A nanobody against CMRF35-like molecule 8

A surface that mixes oily and charged side chains poses a double problem: a binder must cover the first kind without stranding the second away from water. The site on CMRF35-like molecule 8, from Laurasiatheria, was such a surface. All structures and binding outcomes here were computed, and none came from an experiment.

The target sequence was: MTQQDRASWLPSALALLLLWAPGSWSLSGPRTVTGTVGGSLSVQCQYEEEFTGHVKYWYSDLHKKIVETTKSKREVRRGRVSIRDDPANLTFTVTLDSLTEEDDGTYMCGIDKWGPDPTFQVKVSVFP

The starting nanobody was: QVQLQESGGGLVQAGGSLRLSCAASGRTDSILKMGWFRQAPGKEREFVAAVRMSGGSTYNADSVKGRFTISRDNAKNTVSLQMNSLKPEDTAVYYCAAFALNFERGSNKYYWGQGTQVTVSS

The two are predicted to dock like this:
Amino acid sequence: MTQQDRASWLPSALALLLLWAPGSWSLSGPRTVTGTVGGSLSVQCQYEEEFTGHVKYWYSDLHKKIVETTKSKREVRRGRVSIRDDPANLTFTVTLDSLTEEDDGTYMCGIDKWGPDPTFQVKVSVFP
Amino acid sequence: QVQLQESGGGLVQAGGSLRLSCAASGRTDSILKMGWFRQAPGKEREFVAAVRMSGGSTYNADSVKGRFTISRDNAKNTVSLQMNSLKPEDTAVYYCAAFALNFERGSNKYYWGQGTQVTVSS
């Protein structure tokens, strides 16, 4: 599947709908997760079937892009953070190891597509 | 939060070329994608091209594929649209757009420029 499969119909009517869509119900997950310094935590985000072939990502308000899948790799690690896409269950999971207080913050799991991305905000709290 | 400034529009003969530019300012660190939409008289605004600020993947509408090329300059948060082989049906107001994540309450946002006129004479 190419990035263009759906684009042939989107430049007219569907592009406007994508620009105007209120919030996204096509991606969900936990509103908050907690962990302790030195421990690990995981965040599972669930998506709709139409996104099985799309790039999934995990972004931070403070640190910007942290990790994303690629079109050829369903599992990617960057430092202490990994992301794994599981299309069979329509989920992707972000795991953060060796937590520090700097990991406390606001994050988003999201799905890259042209037009507005489906996203879901997750508050990560880290206790000493 | 984000302001977009377009430049480069104008009048050109069919078969000619133009290059549009758009500079983003303000809270640019939340911008995921930038791109171009256009609106011809009496028609709805339509997607033209976009580029992802991380990684550089591009998206083009079928109507401009092979003729228009979007590119970015990460150092200046600027995107450009090279428009070649222009046709009269490309005549429109071209709007720069930026898609940004919103970590506060509310929905993620598109920001829009004021638009720049492109006119292609036959």
């Amino acid at each position: 599947m190419t990035q263009q499969d759906r684009a042939s119909w989107l430049p007219s009517a569907l592009a406007l709908l994508l620009l105007w869509a209120p919030g996204s119900w096509s991606l969900s997950g936990p509103r908050t997760v907690t962990g302790t310094v030195g421990g690990s935590l995981s965040v599972q985000c669930q998506y709709e079937e139409e996104f099985t072939g799309h790039v999934k990502y995990w972004y931070s308000d403070l640190h910007k892009k942290i990790v994303e899948t690629t079109k050829s790799k369903r599992e990617v690690r960057r430092g202490r953070v990994s992301i794994r896409d599981d299309p069979a269950n329509l989920t992707f999971t972000v795991t953060l190891d060796s937590l520090t207080e700097e990991d406390d913050g606001t994050y988003m799991c999201g799905i890259d597509k042209w037009g507005p991305d489906p996203t879901f905000q997750v508050k990560v709290s880290v206790f000493p | 939060q984000v302001q977009l400034q377009e430049s480069g529009g104008g009048l050109v003969q069919a078969g000619g070329s133009l290059r549009l530019s758009c500079a983003a300012s303000g809270r640019t660190d939340s911008i995921l994608k930038m791109g171009w939409f256009r609106q011809a008289p009496g028609k709805e605004r339509e997607f033209v091209a976009a580029v992802r600020m991380s990684g550089g993947s591009t998206y083009n509408a079928d109507s401009v594929k092979g003729r228009f090329t979007i590119s970015r300059d990460n150092a200046k948060n600027t995107v450009s649209l090279q428009m070649n082989s222009l046709k009269p049906e490309d005549t429109a107001v071209y709007y720069c757009a930026a898609f940004a994540l919103n970590f506060e309450r509310g929905s993620n946002k598109y920001y829009w420029g004021q638009g720049t006129q492109v006119t292609v004479s036959s």

Numbering runs sequentially along each chain, not by an antibody scheme. The target's strands displayed Y57, Y59 and M108, while a loop carried W114 and P116 between the acids D112 and D117. Each mutant was built on the working design, the best so far, and its edits were kept only if it improved on that design.

The first mutant changed F to E at position 99 and N to T at position 108, both in CDR3, and was predicted to strengthen binding. F99 had rested against target P116 and D117. E99 still met P116 and added a hydrogen bond to the D117 backbone, perhaps offsetting the repulsion between the two acids. T108 gave up a hydrogen bond to target T119, the pose shifted, and binder D29 lost its salt bridge to target K64. Both edits were kept, though neither could be credited alone.

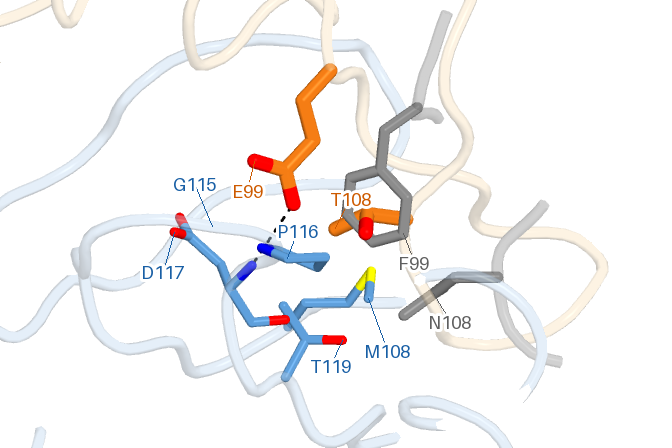
F to E at position 99 and N to T at position 108, with old side chains gray, new ones orange, and target residues including P116, D117 and T119 blue. Throughout, dashed lines are the polar contacts of just the one model drawn; the text follows the consensus of the predictions, so the two can differ.

In CDR2, R to K at position 52 with Y to M at position 59 was computed to be favorable. R52 had formed salt bridges with target E68, D112 and D117, whereas K52 kept only the one to D112 and lay against W114. M59 lost the tyrosine's hydrogen bond to D112 but stayed on W114, which binder K33 now also touched as binder F47 let go. Flexible side chains may have fitted the indole ring better. Both edits joined the working design.

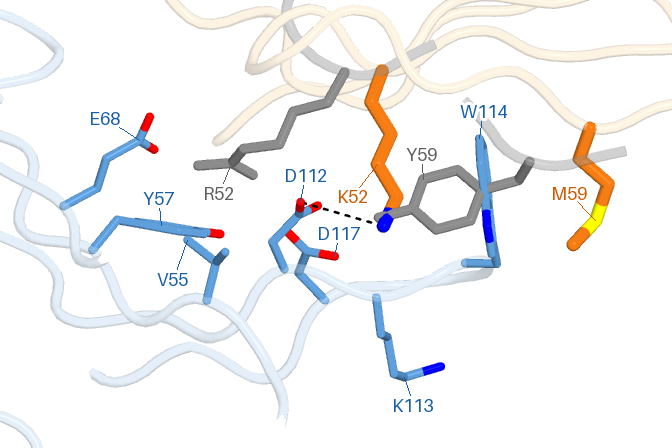
R to K at position 52 and Y to M at position 59, with target E68, D112, W114 and D117.

D to N at position 29 in CDR1, with L to W at position 101 in CDR3, was expected to hurt greatly. Residue 29 left target K64 and made a backbone hydrogen bond to target Y59. W101 met target Y59 and M108 as leucine had, but the pose moved, and binder L32, F103 and G106 each lost a contact. The larger ring may have displaced its neighbors.

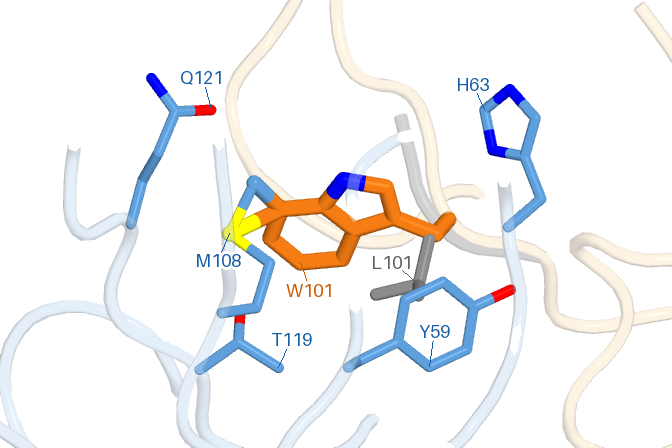
L to W at position 101 near target Y59 and M108, with the old binder laid onto the new pose.

Two CDR1 edits, R to H at position 27 and K to L at position 33, made binding far less likely, by the model. No reliable complex emerged. R27 had paired with target D61, and K33 with D117 while also hydrogen bonding to the K113 and G115 backbone. Leucine can do neither job and histidine is mostly uncharged, so lost charge pairing was a plausible cause.

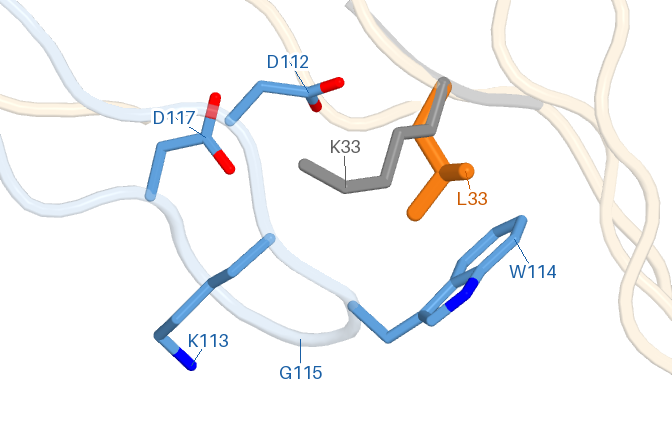
K to L at position 33, laid onto the earlier pose near target K113, G115 and D117.

S to Y at position 54 in CDR2 and N to F at position 102 in CDR3 were predicted to weaken binding sharply. S54 had hydrogen bonded to target E68, whereas Y54 leaned on K65. Residue 102 only grazed target M108 in either form, and binder L32 came off target Y59. The added rings apparently offered too little to repay those losses.

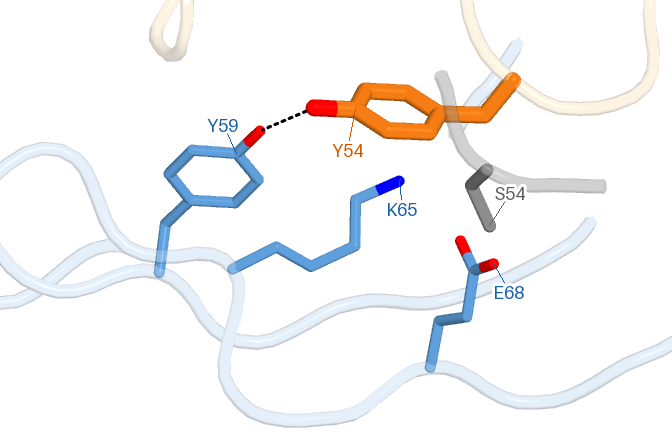
S to Y at position 54, with target K65 and E68.

The next mutant, T to L at position 58 in CDR2 with L to N at position 101, was computed to be highly unfavorable. It could not be placed with confidence. T58 had only brushed target W114, but L101 had covered target Y59 and M108, a greasy patch probably ill suited to an amide.

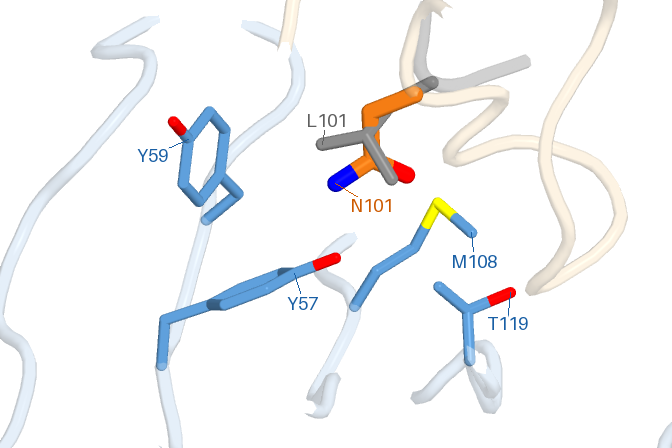
L to N at position 101, laid onto the earlier pose near target Y59 and M108.

With L to P at position 32 in CDR1 and T to V at position 58, the nanobody was much less likely to bind, by the model. Its placement was uncertain. L32 had lain against target Y59 and D117, and proline both shortens that reach and constrains the backbone.

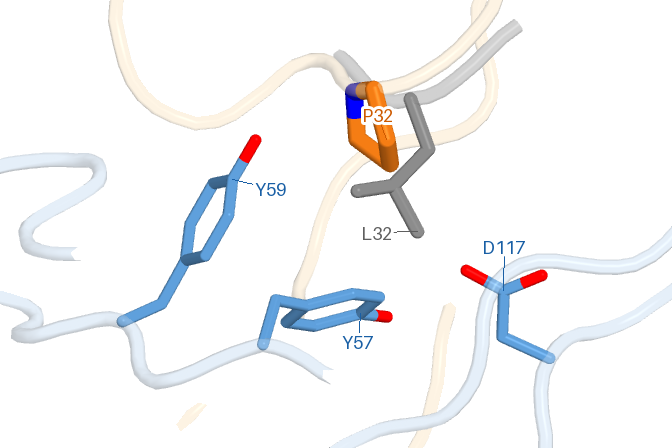
L to P at position 32, with target Y57, Y59 and D117.

L to S at position 32 with T to S at position 58 was also expected to hurt badly. Again there was no dependable pose. Serine imposes no such backbone constraint, so the loss of leucine's nonpolar bulk could explain both results, although position 58 had changed each time too.

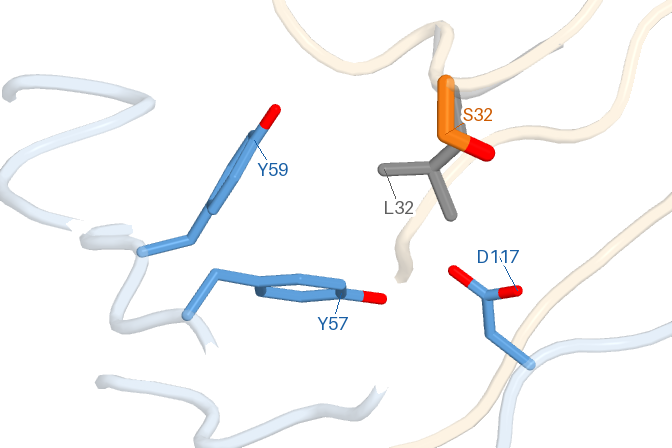
L to S at position 32, laid onto the earlier pose near target Y59 and D117.

R to L at position 27 and D to V at position 29 were predicted to weaken binding. The salt bridge and hydrogen bond from R27 to target D61 vanished, as did the contact of D29 with target K64. V29 settled against target H63, which L27 scarcely reached. Nonpolar contact seemed a poor substitute beside this charged loop.

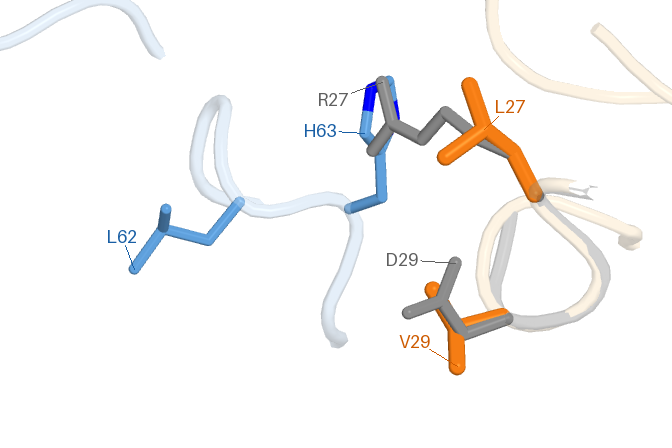
R to L at position 27 and D to V at position 29 near target L62 and H63, with the old binder laid onto the new pose.

Combining K to G at position 52 with L to F at position 101 was computed to be very unfavorable. The model found no convincing arrangement. Glycine removed the side chain that met target D112 and W114, while a rigid ring may have fitted target Y59 and M108 less well than leucine.

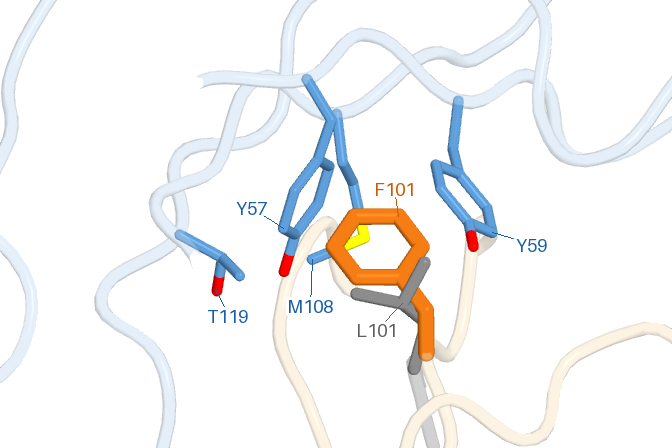
L to F at position 101, laid onto the earlier pose near target Y59 and M108.

S to H at position 57 in CDR2, with S to Q at position 107 in CDR3, was expected to hurt. Before and after, residue 57 only skimmed target W114, and residue 107 target M108 and T119. Q107 also brushed target S24 and the pose shifted, but the contacts offered no clear explanation.

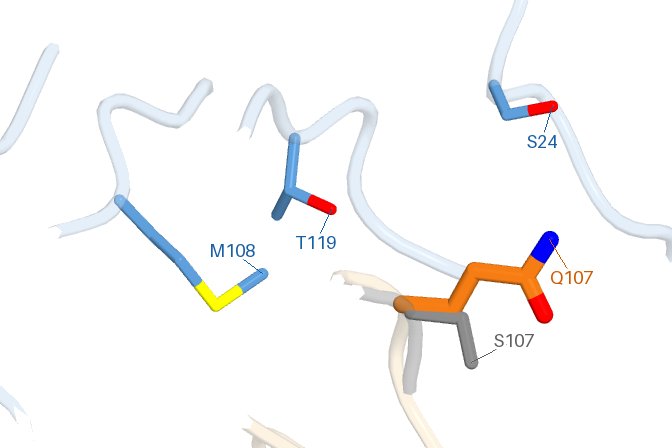
S to Q at position 107 near target S24, M108 and T119, with the old binder laid onto the new pose.

V to Y at position 51 in CDR2 and L to A at position 101 left binding far less likely, by the model. No trustworthy pose resulted. V51 had been marginal to target W114, though a tyrosine there might disturb the nanobody's own fold. Alanine was probably too short to span target Y59 and M108.

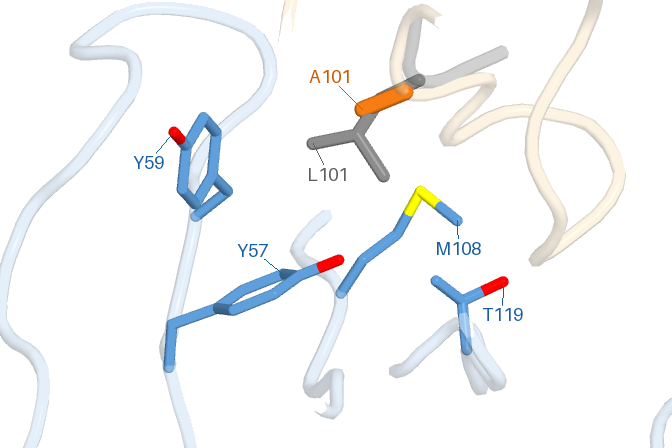
L to A at position 101, laid onto the earlier pose near target Y59 and M108.

The reversion M to Y at position 59, paired with S to G at position 107, was predicted to weaken binding. Binder Y59 still met target W114, but in a shifted pose, and the backbone hydrogen bond to target T119 passed from binder G106 to G107. The result fitted a preference for methionine without isolating it.

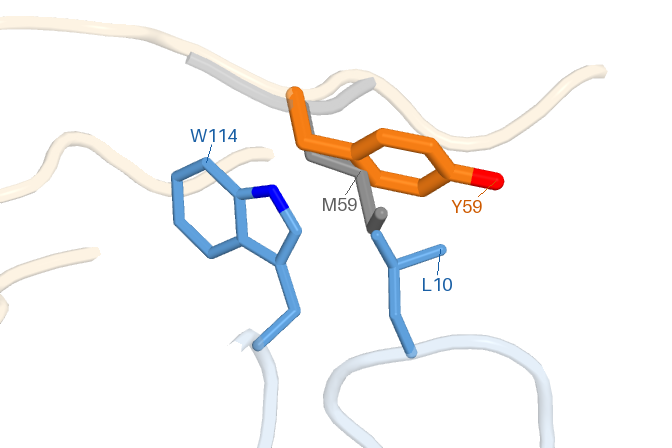
M to Y at position 59 near target W114, with the old binder laid onto the new pose.

M to I at position 59 with the reversion T to N at position 108 was computed to be strongly unfavorable. I59 stayed on target W114, and N108 did not recover its original hydrogen bond to target T119. The pose moved and binder L101 lost target M108. As with tyrosine, a side chain stiffer than methionine may have seated the binder differently.

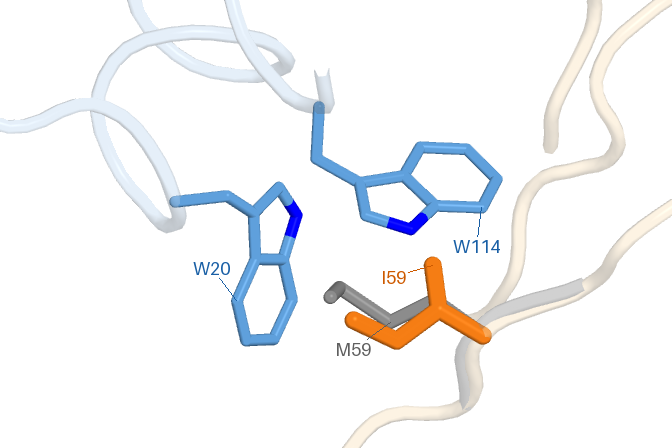
M to I at position 59 near target W114, with the old binder laid onto the new pose.

S to M at position 57 and Y to M at position 110 in CDR3 were predicted to leave binding about the same. M57 made fuller contact with target W114, while M110 lost the tyrosine's faint touch on target G115 and P116. The effects may have cancelled or both been small, and the edits were not kept.

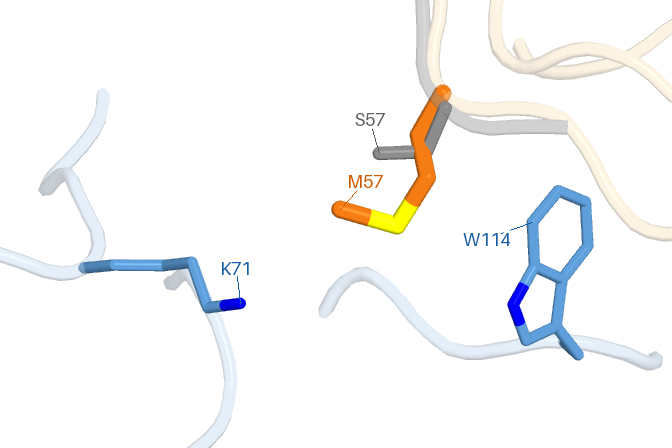
S to M at position 57, with target K71 and W114.

L to W at position 101 with S to F at position 107 was expected to hurt severely. The complex could not be modelled with confidence. Both original side chains had lain near target M108, and two large rings may have crowded it.

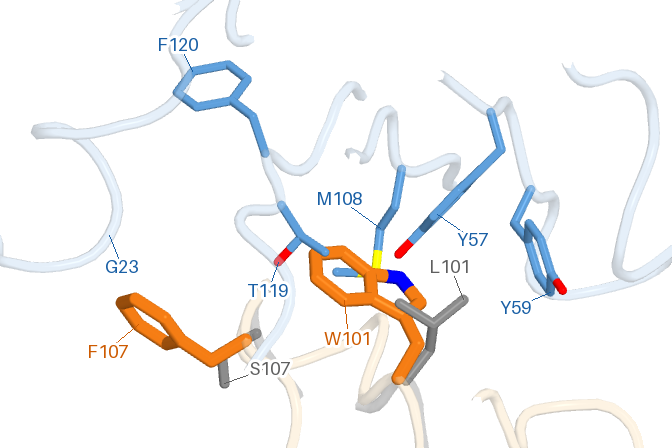
L to W at position 101 and S to F at position 107, laid onto the earlier pose near target Y59, M108 and T119.

The best design overall was the second mutant, carrying K52, M59, E99 and T108. It was predicted to bind far better than the starting nanobody, with moderate confidence in its interface.

Its sequence was: QVQLQESGGGLVQAGGSLRLSCAASGRTDSILKMGWFRQAPGKEREFVAAVKMSGGSTMNADSVKGRFTISRDNAKNTVSLQMNSLKPEDTAVYYCAAEALNFERGSTKYYWGQGTQVTVSS

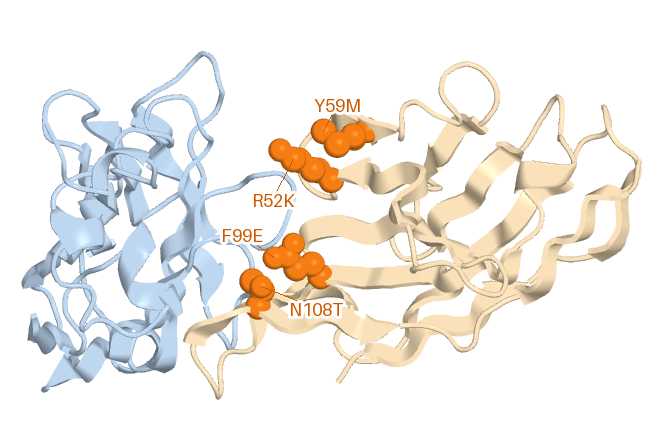
The final complex, with the target pale blue, the binder pale orange and side chains that differ from the start as orange spheres.

Because edits came in pairs, the lessons for single positions remained inferences. The predictions favored medium-sized nonpolar side chains over the strands: binder L32 on target Y59, and binder L101 on target Y59 and M108. Binder F103, never edited, also reached both. Around the loops they favored positive charges, with binder R27, K33 and K52 facing target D61, D117 and D112 respectively. They also favored a flexible binder M59 on target W114, a small hydroxyl at binder position 54 for target E68, and binder E99 with T108 near the D117 backbone. They argued against stripping those positive charges, shrinking L32, placing a stiffer side chain at position 59, or making position 101 larger, smaller or polar.